The target is an antibiotic biosynthesis monooxygenase from Novosphingobium.

Target sequence: MHPVFVTLELHFAPGTMETFLTQLPGILEETRRTDGFVAISAHRHHEDADRLILSEQWHSALAYQTYLQSRIVSGLFTDLSKLLVAEPRIDIWQPAHLTVTAPVD

Starting nanobody, numbered sequentially along the chain: QVQLVESGGGLVQAGASLRLSCAASGSFLPGAIAVMGWYRQAPGKQRELVAAIDLSDGETNYADSVKGRFTISRDRAKNMVYLQMNSLKPEDTAVYYCNFLQTRGRFISSSWGQGTQVTVSS

The predicted pose of the binder on its target:
């Protein structure tokens, strides 16, 4: 089992990101119950109001890919693509085993 | 494009075994994360995952309903994936589809075979 970090970069057509963000909590209720899911967070791009990144942790690349395939089969991935001006970008990352946090006190 | 051809389906009695094969050919994307899997669809039901295998490290995943009875495996040299189905039950009756999913950056490609029928009589 090799845990992975996944980045999903989305570039929305003007006015469509809020449509996606309105739907996202419901989508993620299903996601959080998926075998191998660990965590997900979303961040808006600091300068481009139409760019969003989802940062995800999964127990393995296989768990993530199986989940992705389920969303393709259900049609959700196609529905998301209709809101975008570019294809989604998915990158899957392995740990480099280095984490540093700010000092406490 | 990746093309997939399934074989090995048939009519068997409950308790029997079958081995499905899936041959993959075509354009494989270097450096992509690639997963092959078997899905099945019974009449009136949605297509569901049966088993999947990561082509790079061989990790496997199984639906709960088939754990301990089915085994997915690969032959990387022949671009083949197999599903060994033991202790078959009537509820395993379905069309079985092979799937190939590859992902690299903005390239996301999911390919399906035409399916092979498995029928398990009681």
């Amino acid at each position: 089992m090799h845990p992975v970090f996944v980045t999903l970069e989305l570039h929305f057509a003007p006015g469509t990101m809020e449509t996606f963000l309105t739907q996202l909590p419901g989508i993620l209720e299903e996601t959080r119950r998926t075998d191998g899911f660990v965590a997900i967070s979303a961040h808006r791009h600091h300068e481009d109001a139409d760019r969003l990144i989802l940062s995800e942790q999964w127990h393995s690349a296989l768990a993530y890919q199986t989940y992705l395939q389920s969303r393709i089969v259900s049609g959700l991935f196609t529905d998301l693509s209709k809101l975008l001006v570019a294809e989604p970008r998915i990158d899957i990352w392995q740990p480099a085993h280095l984490t540093v946090t700010a000092p406490v006190d | 494009q990746v093309q997939l051809v399934e074989s090995g389906g048939g009519l068997v009695q409950a308790g029997a075994s079958l081995r499905l094969s899936c041959a993959a050919s075509g354009s494989f994307l270097p450096g992509a994360i690639a997963v092959m899997g078997w899905y099945r669809q019974a009449p009136g039901k949605q297509r569901e995952l049966v088993a999947a295998i990561d082509l790079s490290d061989g990790e496997t995943n199984y639906a709960d309903s088939v754990k301990g009875r089915f085994t997915i495996s690969r032959d990387r040299a022949k671009n083949m994936v197999y599903l060994q189905m033991n202790s078959l039950k009537p509820e395993d009756t379905a069309v079985y589809y092979c799937n190939f999913l590859q992902t690299r950056g903005r390239f996301i490609s999911s390919s399906w075979g035409q399916g092979t029928q498995v029928t398990v009589s009681s």

All structures here are model-generated, and their effects on binding are predicted rather than measured.

## Trial 1: Leu101 and Ser110

What does L101V/S110D do in the nanobody's CDR3, where Leu101 rests against the target's Gln65, Leu68 and Gln69, and Ser110 hydrogen-bonds to Gln69?

The variant is predicted to bind much more weakly, so the starting design remains the parent sequence. Val101 reaches only Gln69, and Asp110 makes no hydrogen bond. Valine may be too short to span this target helix, though neither substitution is tested alone.

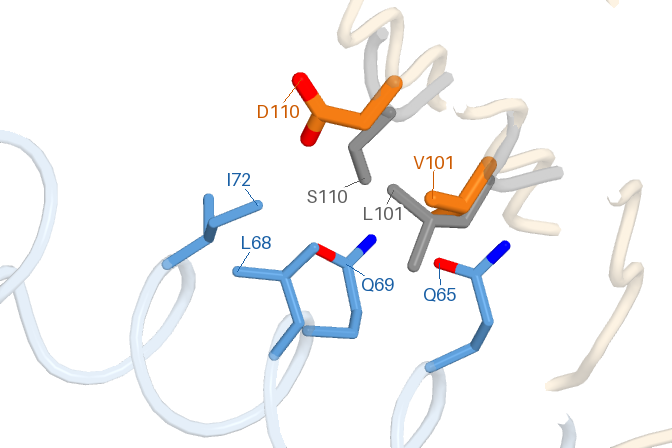
L101V/S110D near the target's Gln65, Leu68 and Gln69, with old side chains in gray, new ones in orange and target residues in blue. The close-ups each come from a single predicted structure, whose polar contacts are dashed; some don't hold up in repeat predictions, and the text doesn't count them.

## Trial 2: Ile108

CDR3's Ile108 lies against the target's Phe77 and Ile90. How does I108K fare?

It is predicted to diminish binding sharply and is dropped. Lys108 keeps contact with Ile90 but loses Phe77. A charged side chain probably suits this hydrophobic patch poorly.

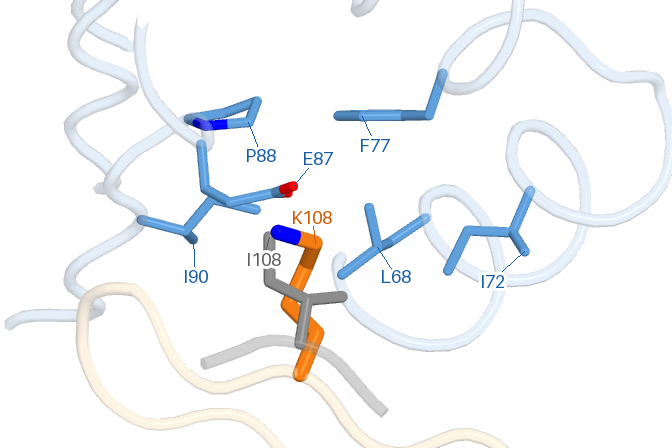
I108K beside the target's Phe77 and Ile90.

## Trial 3: Asn99, Leu101 and Arg106

What follows from N99T/L101N/R106K in CDR3? Asn99 hydrogen-bonds to the target's Gln69, Leu101 covers Gln65, Leu68 and Gln69, and Arg106 bonds to the Glu87 backbone while lying against Arg89.

This variant comes out behind in the prediction and is set aside. Thr99 and Asn101 both hydrogen-bond to Gln69, but position 101 gives up Gln65 and Leu68, and Lys106 loses the backbone bond. The added polar contact apparently cannot offset those losses.

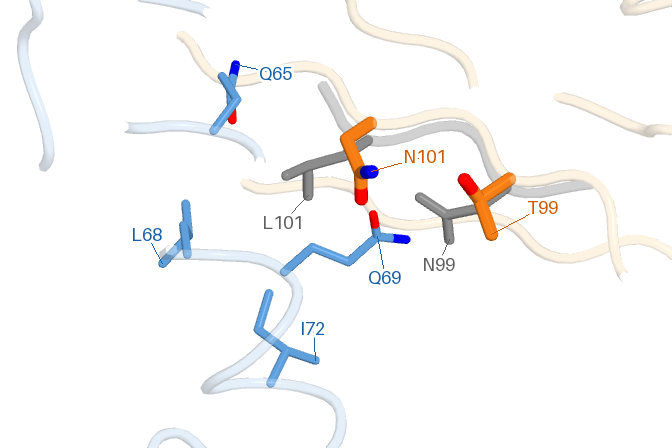
L101N and N99T near the target's Gln65, Leu68 and Gln69.

## Trial 4: Ile33 and Ile108

CDR1's Ile33 touches the target's Ile92 and Gln65, bonding to the latter through its backbone, while Ile108 meets Phe77 and Ile90. What is the effect of I33R/I108F?

The pair is far less likely to bind, by the model, and is not kept. Arg33 retains its Gln65 contacts but loses Ile92, while Phe108 adds Ile72 to its neighbors. Lost hydrophobic contact at 33 or excess bulk at 108 could be responsible.

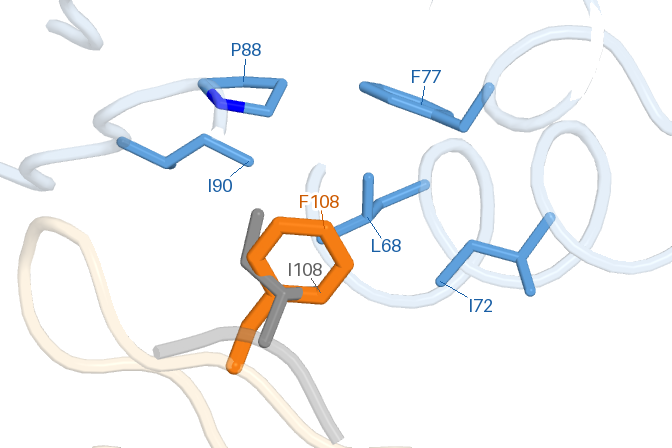
I108F among the target's Ile72, Phe77 and Ile90.

## Trial 5: Asn61

How does N61D affect the design, given that CDR2's Asn61 sits against the target's Leu62?

Predicted binding is about the same, and the parent sequence stays. Asp61 touches Leu62 as asparagine did, which suggests that this contact tolerates a charge on a side chain of similar shape.

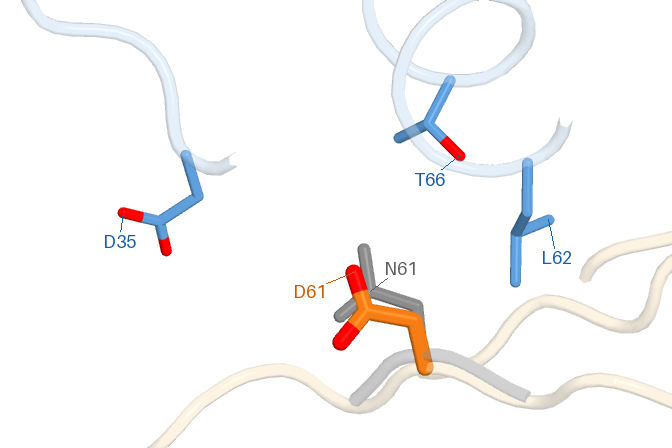
N61D near the target's Asp35, Leu62 and Thr66.

## Trial 6: Ile53, Asn61 and Leu101

In CDR2, Ile53 grazes the target's Leu62 and Asn61 rests on it; in CDR3, Leu101 spans Gln65, Leu68 and Gln69. What happens with I53P/N61S/L101G?

The variant is predicted to bind far worse and is discarded. The model cannot place it reliably, so its contacts are unknown. Glycine removes the side chain at 101 and proline may distort CDR2, either of which could be costly.

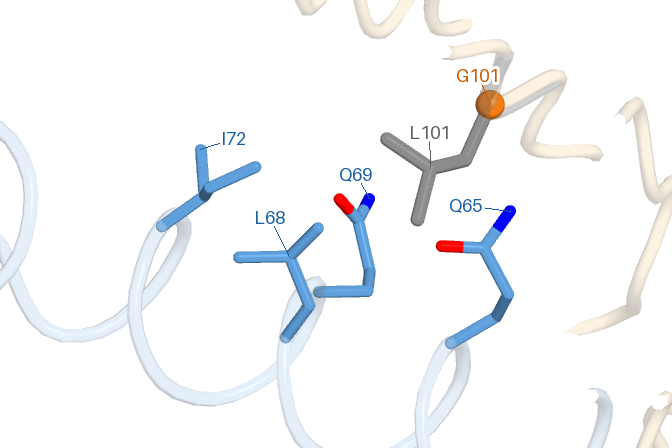
L101G, laid onto the parent sequence's pose, near the target's Gln65, Leu68 and Gln69.

## Trial 7: Asp57, Gly105 and Ile108

What comes of D57E/G105N/I108D? CDR2's Asp57 just brushes the target's His2, CDR3's Gly105 forms a backbone-to-backbone hydrogen bond with Ile90, and Ile108 contacts Phe77 and Ile90.

These substitutions fall far behind in the prediction and are not adopted. No dependable binding arrangement emerges. Aspartate would bring charge to the hydrophobic patch, and asparagine might disturb the backbone pairing at 105.

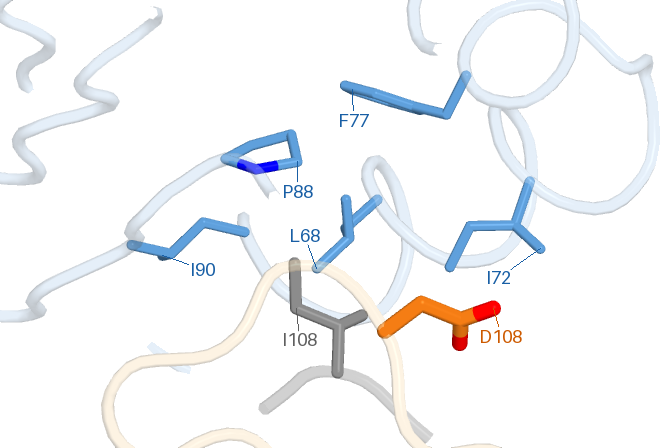
I108D near the target's Leu68, Phe77 and Ile90.

## Trial 8: Thr103 and Gly105

CDR3's Thr103 hydrogen-bonds to the target's Gln65, and Gly105 pairs with the Ile90 backbone. How does the design respond to T103I/G105F?

Together they are predicted to diminish binding greatly, leaving the parent sequence in place. The modelled complex is too uncertain to interpret. Isoleucine has no hydroxyl to offer Gln65, however, and phenylalanine may not fit where glycine approaches the target's strand.

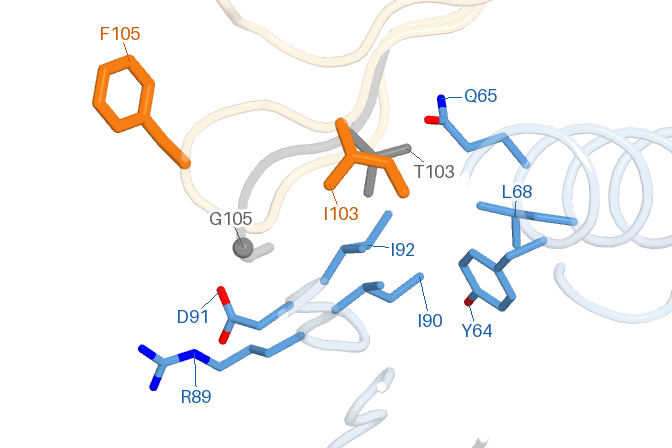
T103I/G105F near the target's Gln65, Ile90 and Ile92.

## Trial 9: Ile53

What does I53D do at a CDR2 position that only skims the target's Leu62?

The variant is predicted to bind more weakly and is dropped. Asp53 is just as marginal to the interface, so the contacts do not explain the result. Isoleucine may instead help support the nanobody's own fold.

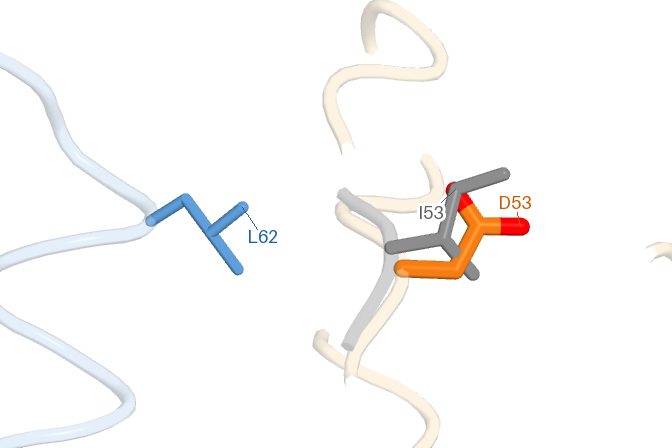
I53D near the target's Leu62.

## Trial 10: Ala34 and Asn61

CDR1's Ala34 makes only glancing contact with the target's Gln65, and CDR2's Asn61 leans on Leu62. Where does A34G/N61S leave the design?

It comes out roughly level in the prediction and is not carried forward. Gly34 and Ser61 keep the same neighbors, while Ile33 loses its backbone bond to Gln65. That bond seems dispensable, and position 61 again accepts a different small polar residue.

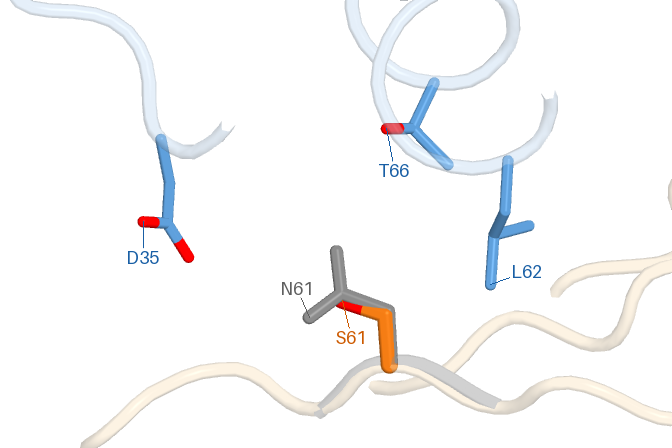
N61S near the target's Asp35, Leu62 and Thr66.

## Trial 11: Ala34, Gly105 and Ser110

How does A34L/G105V/S110T fare? The nanobody's Ala34 lightly touches the target's Gln65, Gly105 bonds to the Ile90 backbone, and Ser110 bonds to Gln69.

By the model, this variant is much less likely to bind, and it is set aside. Its position on the target is unresolved. Branched valine may hinder a backbone shape that glycine adopts easily, although the other substitutions could contribute.

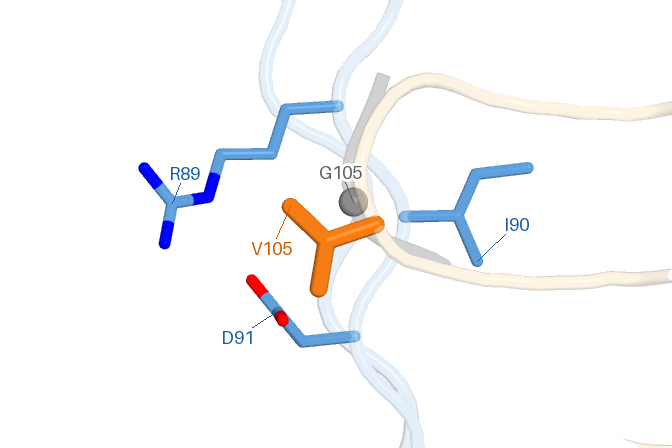
G105V beside the target's Arg89, Ile90 and Asp91.

## Trial 12: Asp54, Gly105 and Ile108

CDR2's Asp54 lies against the target's Leu62, while Gly105 and Ile108 hold CDR3 to Ile90, with Ile108 also touching Phe77. What results from D54N/G105I/I108P?

The combination is predicted to bind much worse and is not kept. Again the model finds no convincing placement, as with every variant that replaces Gly105. This suggests glycine matters, but it is never changed alone, and proline could also bend the loop unfavorably.

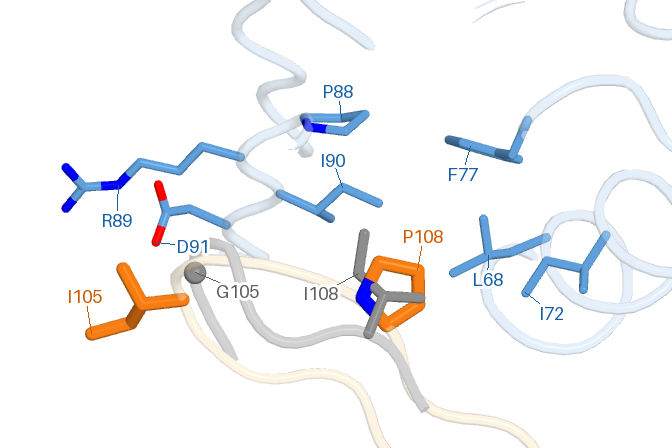
I108P and G105I near the target's Phe77, Arg89 and Ile90.

## Trial 13: Thr103

What is the effect of T103N, where CDR3's threonine hydrogen-bonds to the target's Gln65?

It is predicted to boost binding, and the variant becomes the parent sequence. Asn103 also bonds to Gln65, so the contacts alone do not account for the gain. Its amide reaches farther than threonine's hydroxyl and may meet the glutamine at a better angle.

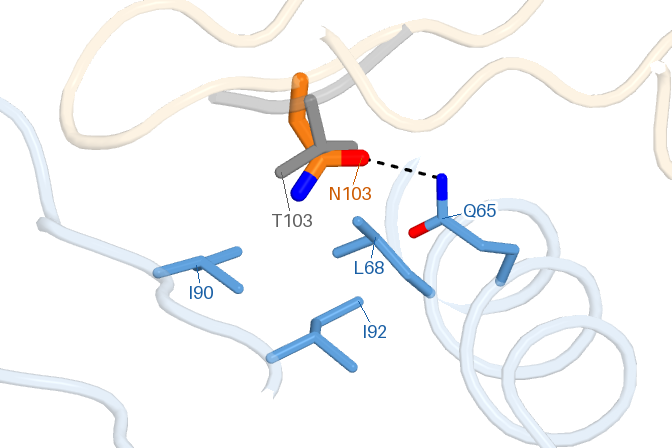
T103N near the target's Gln65, Leu68 and Ile92.

## Trial 14: Val35, Asp54 and Ile108

What happens with V35A/D54L/I108V? CDR1's Val35 touches the target's Leu62 and Gln65, CDR2's Asp54 meets Leu62, and CDR3's Ile108 contacts Phe77 and Ile90.

The variant is predicted to bind more tightly, and all three substitutions join the parent sequence. Ala35 keeps only Gln65, Val108 keeps only Phe77, and Leu54 lies against Leu62. Replacing a charge with a hydrophobic side chain beside that leucine is a plausible source of the gain, though no substitution is isolated.

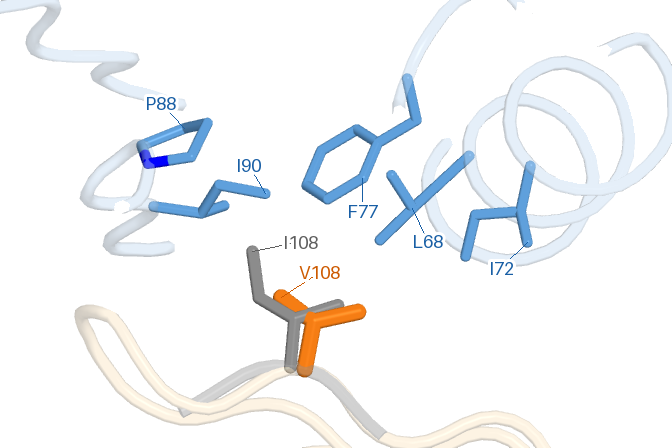
I108V near the target's Phe77 and Ile90.

## Trial 15: Ile53, Asp57 and Arg106

The nanobody's Ile53 and Asp57 graze the target's Leu62 and His2, respectively. Arg106 bonds to the Glu87 backbone and rests on Glu87 and the like-charged Arg89. What does I53L/D57N/R106S do?

It is predicted to bind worse than the parent sequence and is dropped. Leu53 and Asn57 remain peripheral, while Ser106 loses the bond and scarcely reaches the target. Arginine's reach and hydrogen bonding may outweigh the nearby repulsion, although Leu53 could share the blame.

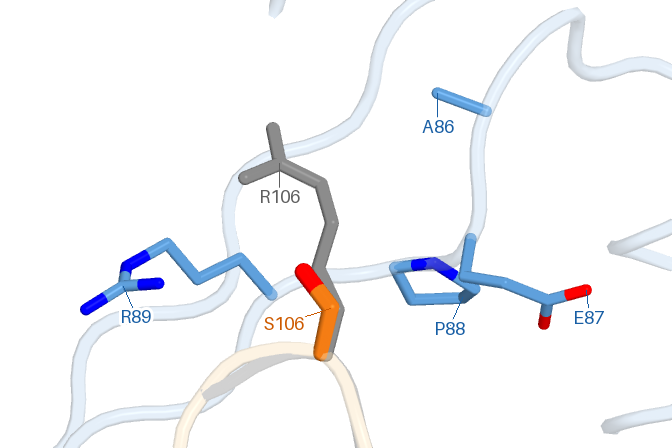
R106S near the target's Glu87, Pro88 and Arg89.

## Trial 16: Asn61 and Ser110

How does N61W/S110D fare, with the nanobody's Asn61 against the target's Leu62, and Ser110 bonded to Gln69 and touching Ile72?

This pair comes out ahead in the prediction and enters the parent sequence. Trp61 trades Leu62 for a hydrogen bond to the target's Asp35, presumably through its ring nitrogen. Asp110 bonds to and rests on Gln69, and Asn99 regains a bond there. Either substitution may help; Asp110 made no such bond alongside Val101 in trial 1, so its value may depend on its neighbors.

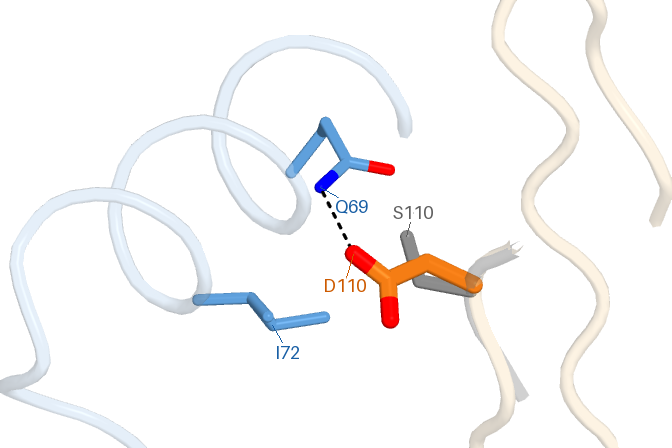
S110D beside the target's Gln69 and Ile72.

## Trial 17: Asn103

The nanobody's Asn103 hydrogen-bonds to the target's Gln65. What follows from N103R?

The variant is less likely to bind, by the model, and is not adopted. Arg103 leaves Gln65 to bond with the Ile90 backbone and touch Ile90 and Ile92. The backbones of Ile33 and Leu101 gain bonds to Gln65, but Ile33 loses its packing against Gln65 and Ile92, and Leu54 loses the target's Ala61. The long side chain seems to unsettle nearby packing despite the added bonds.

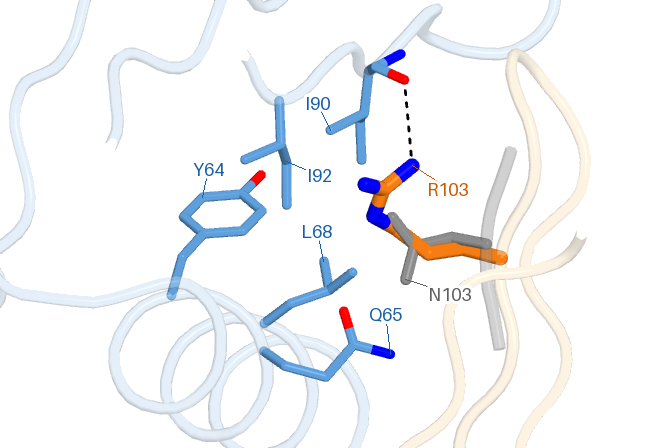
N103R near the target's Gln65, Ile90 and Ile92.

## Trial 18: Trp61, Asn103 and Asp110

What comes of W61N/N103S/D110N, when the nanobody's Trp61, Asn103 and Asp110 hydrogen-bond to the target's Asp35, Gln65 and Gln69, respectively?

The variant is predicted to bind far more weakly and is discarded. Asn61 returns to Leu62 without the Asp35 bond, Ser103 hardly reaches Gln65, and Asn110 still bonds to Gln69. Ile33 regains its backbone bond, but Leu49, Asn99 and Trp112 lose packing against the target's Thr66, Gln69 and Val73, respectively. These combined losses probably loosen the interface.

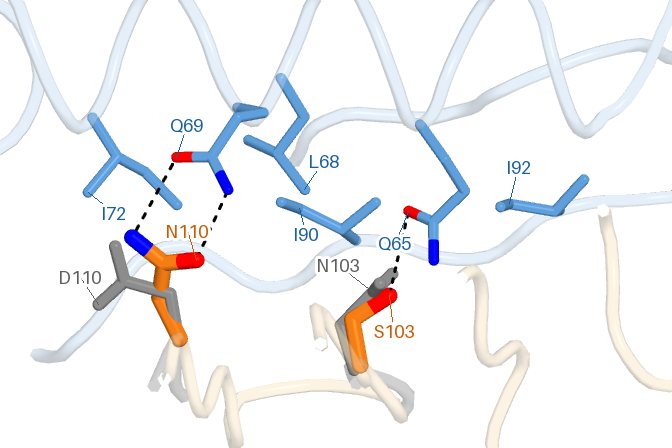
D110N and N103S near the target's Gln65, Leu68 and Gln69.

## What the predictions favor

The best design comes from trial 16 and carries V35A/D54L/N61W/T103N/I108V/S110D. It is predicted to bind far better than the starting nanobody, and the model is confident in its interface.

Final sequence: QVQLVESGGGLVQAGASLRLSCAASGSFLPGAIAAMGWYRQAPGKQRELVAAILLSDGETWYADSVKGRFTISRDRAKNMVYLQMNSLKPEDTAVYYCNFLQNRGRFVSDSWGQGTQVTVSS

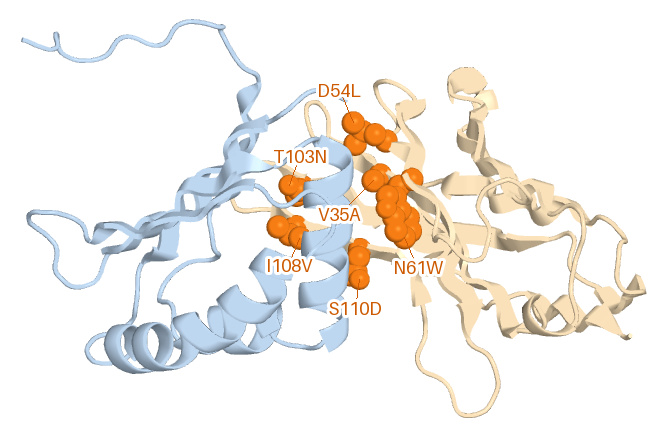
The final complex, with the target in pale blue, the nanobody in pale orange and the side chains that differ from the start as orange spheres.

The predictions center on the target helix bearing Gln65 and Gln69. They favor polar partners for these glutamines, with the nanobody's Asn103 at Gln65 and Asn99 and Asp110 at Gln69, while Leu101 spans both and covers Leu68. Framework residues Leu49 and Trp112 pack along the same stretch.

Around this center, the model prefers compact hydrophobic side chains on the nanobody: Leu54 at the target's Ala61 and Leu62, Ile33 at Ile92, and Val108 at Phe77. It also favors Gly105 for backbone pairing with Ile90, Arg106 for reaching the Glu87 backbone, and Trp61 for bonding to Asp35. Many of these preferences are inferred from grouped substitutions, so individual contributions remain uncertain.

The predictions argue against charge at nanobody position 108, shortening Leu101, replacing Gly105 or Arg106, and putting aspartate at 53 or arginine at 103. Extra hydrogen bonds are not favored when they cost the surrounding packing.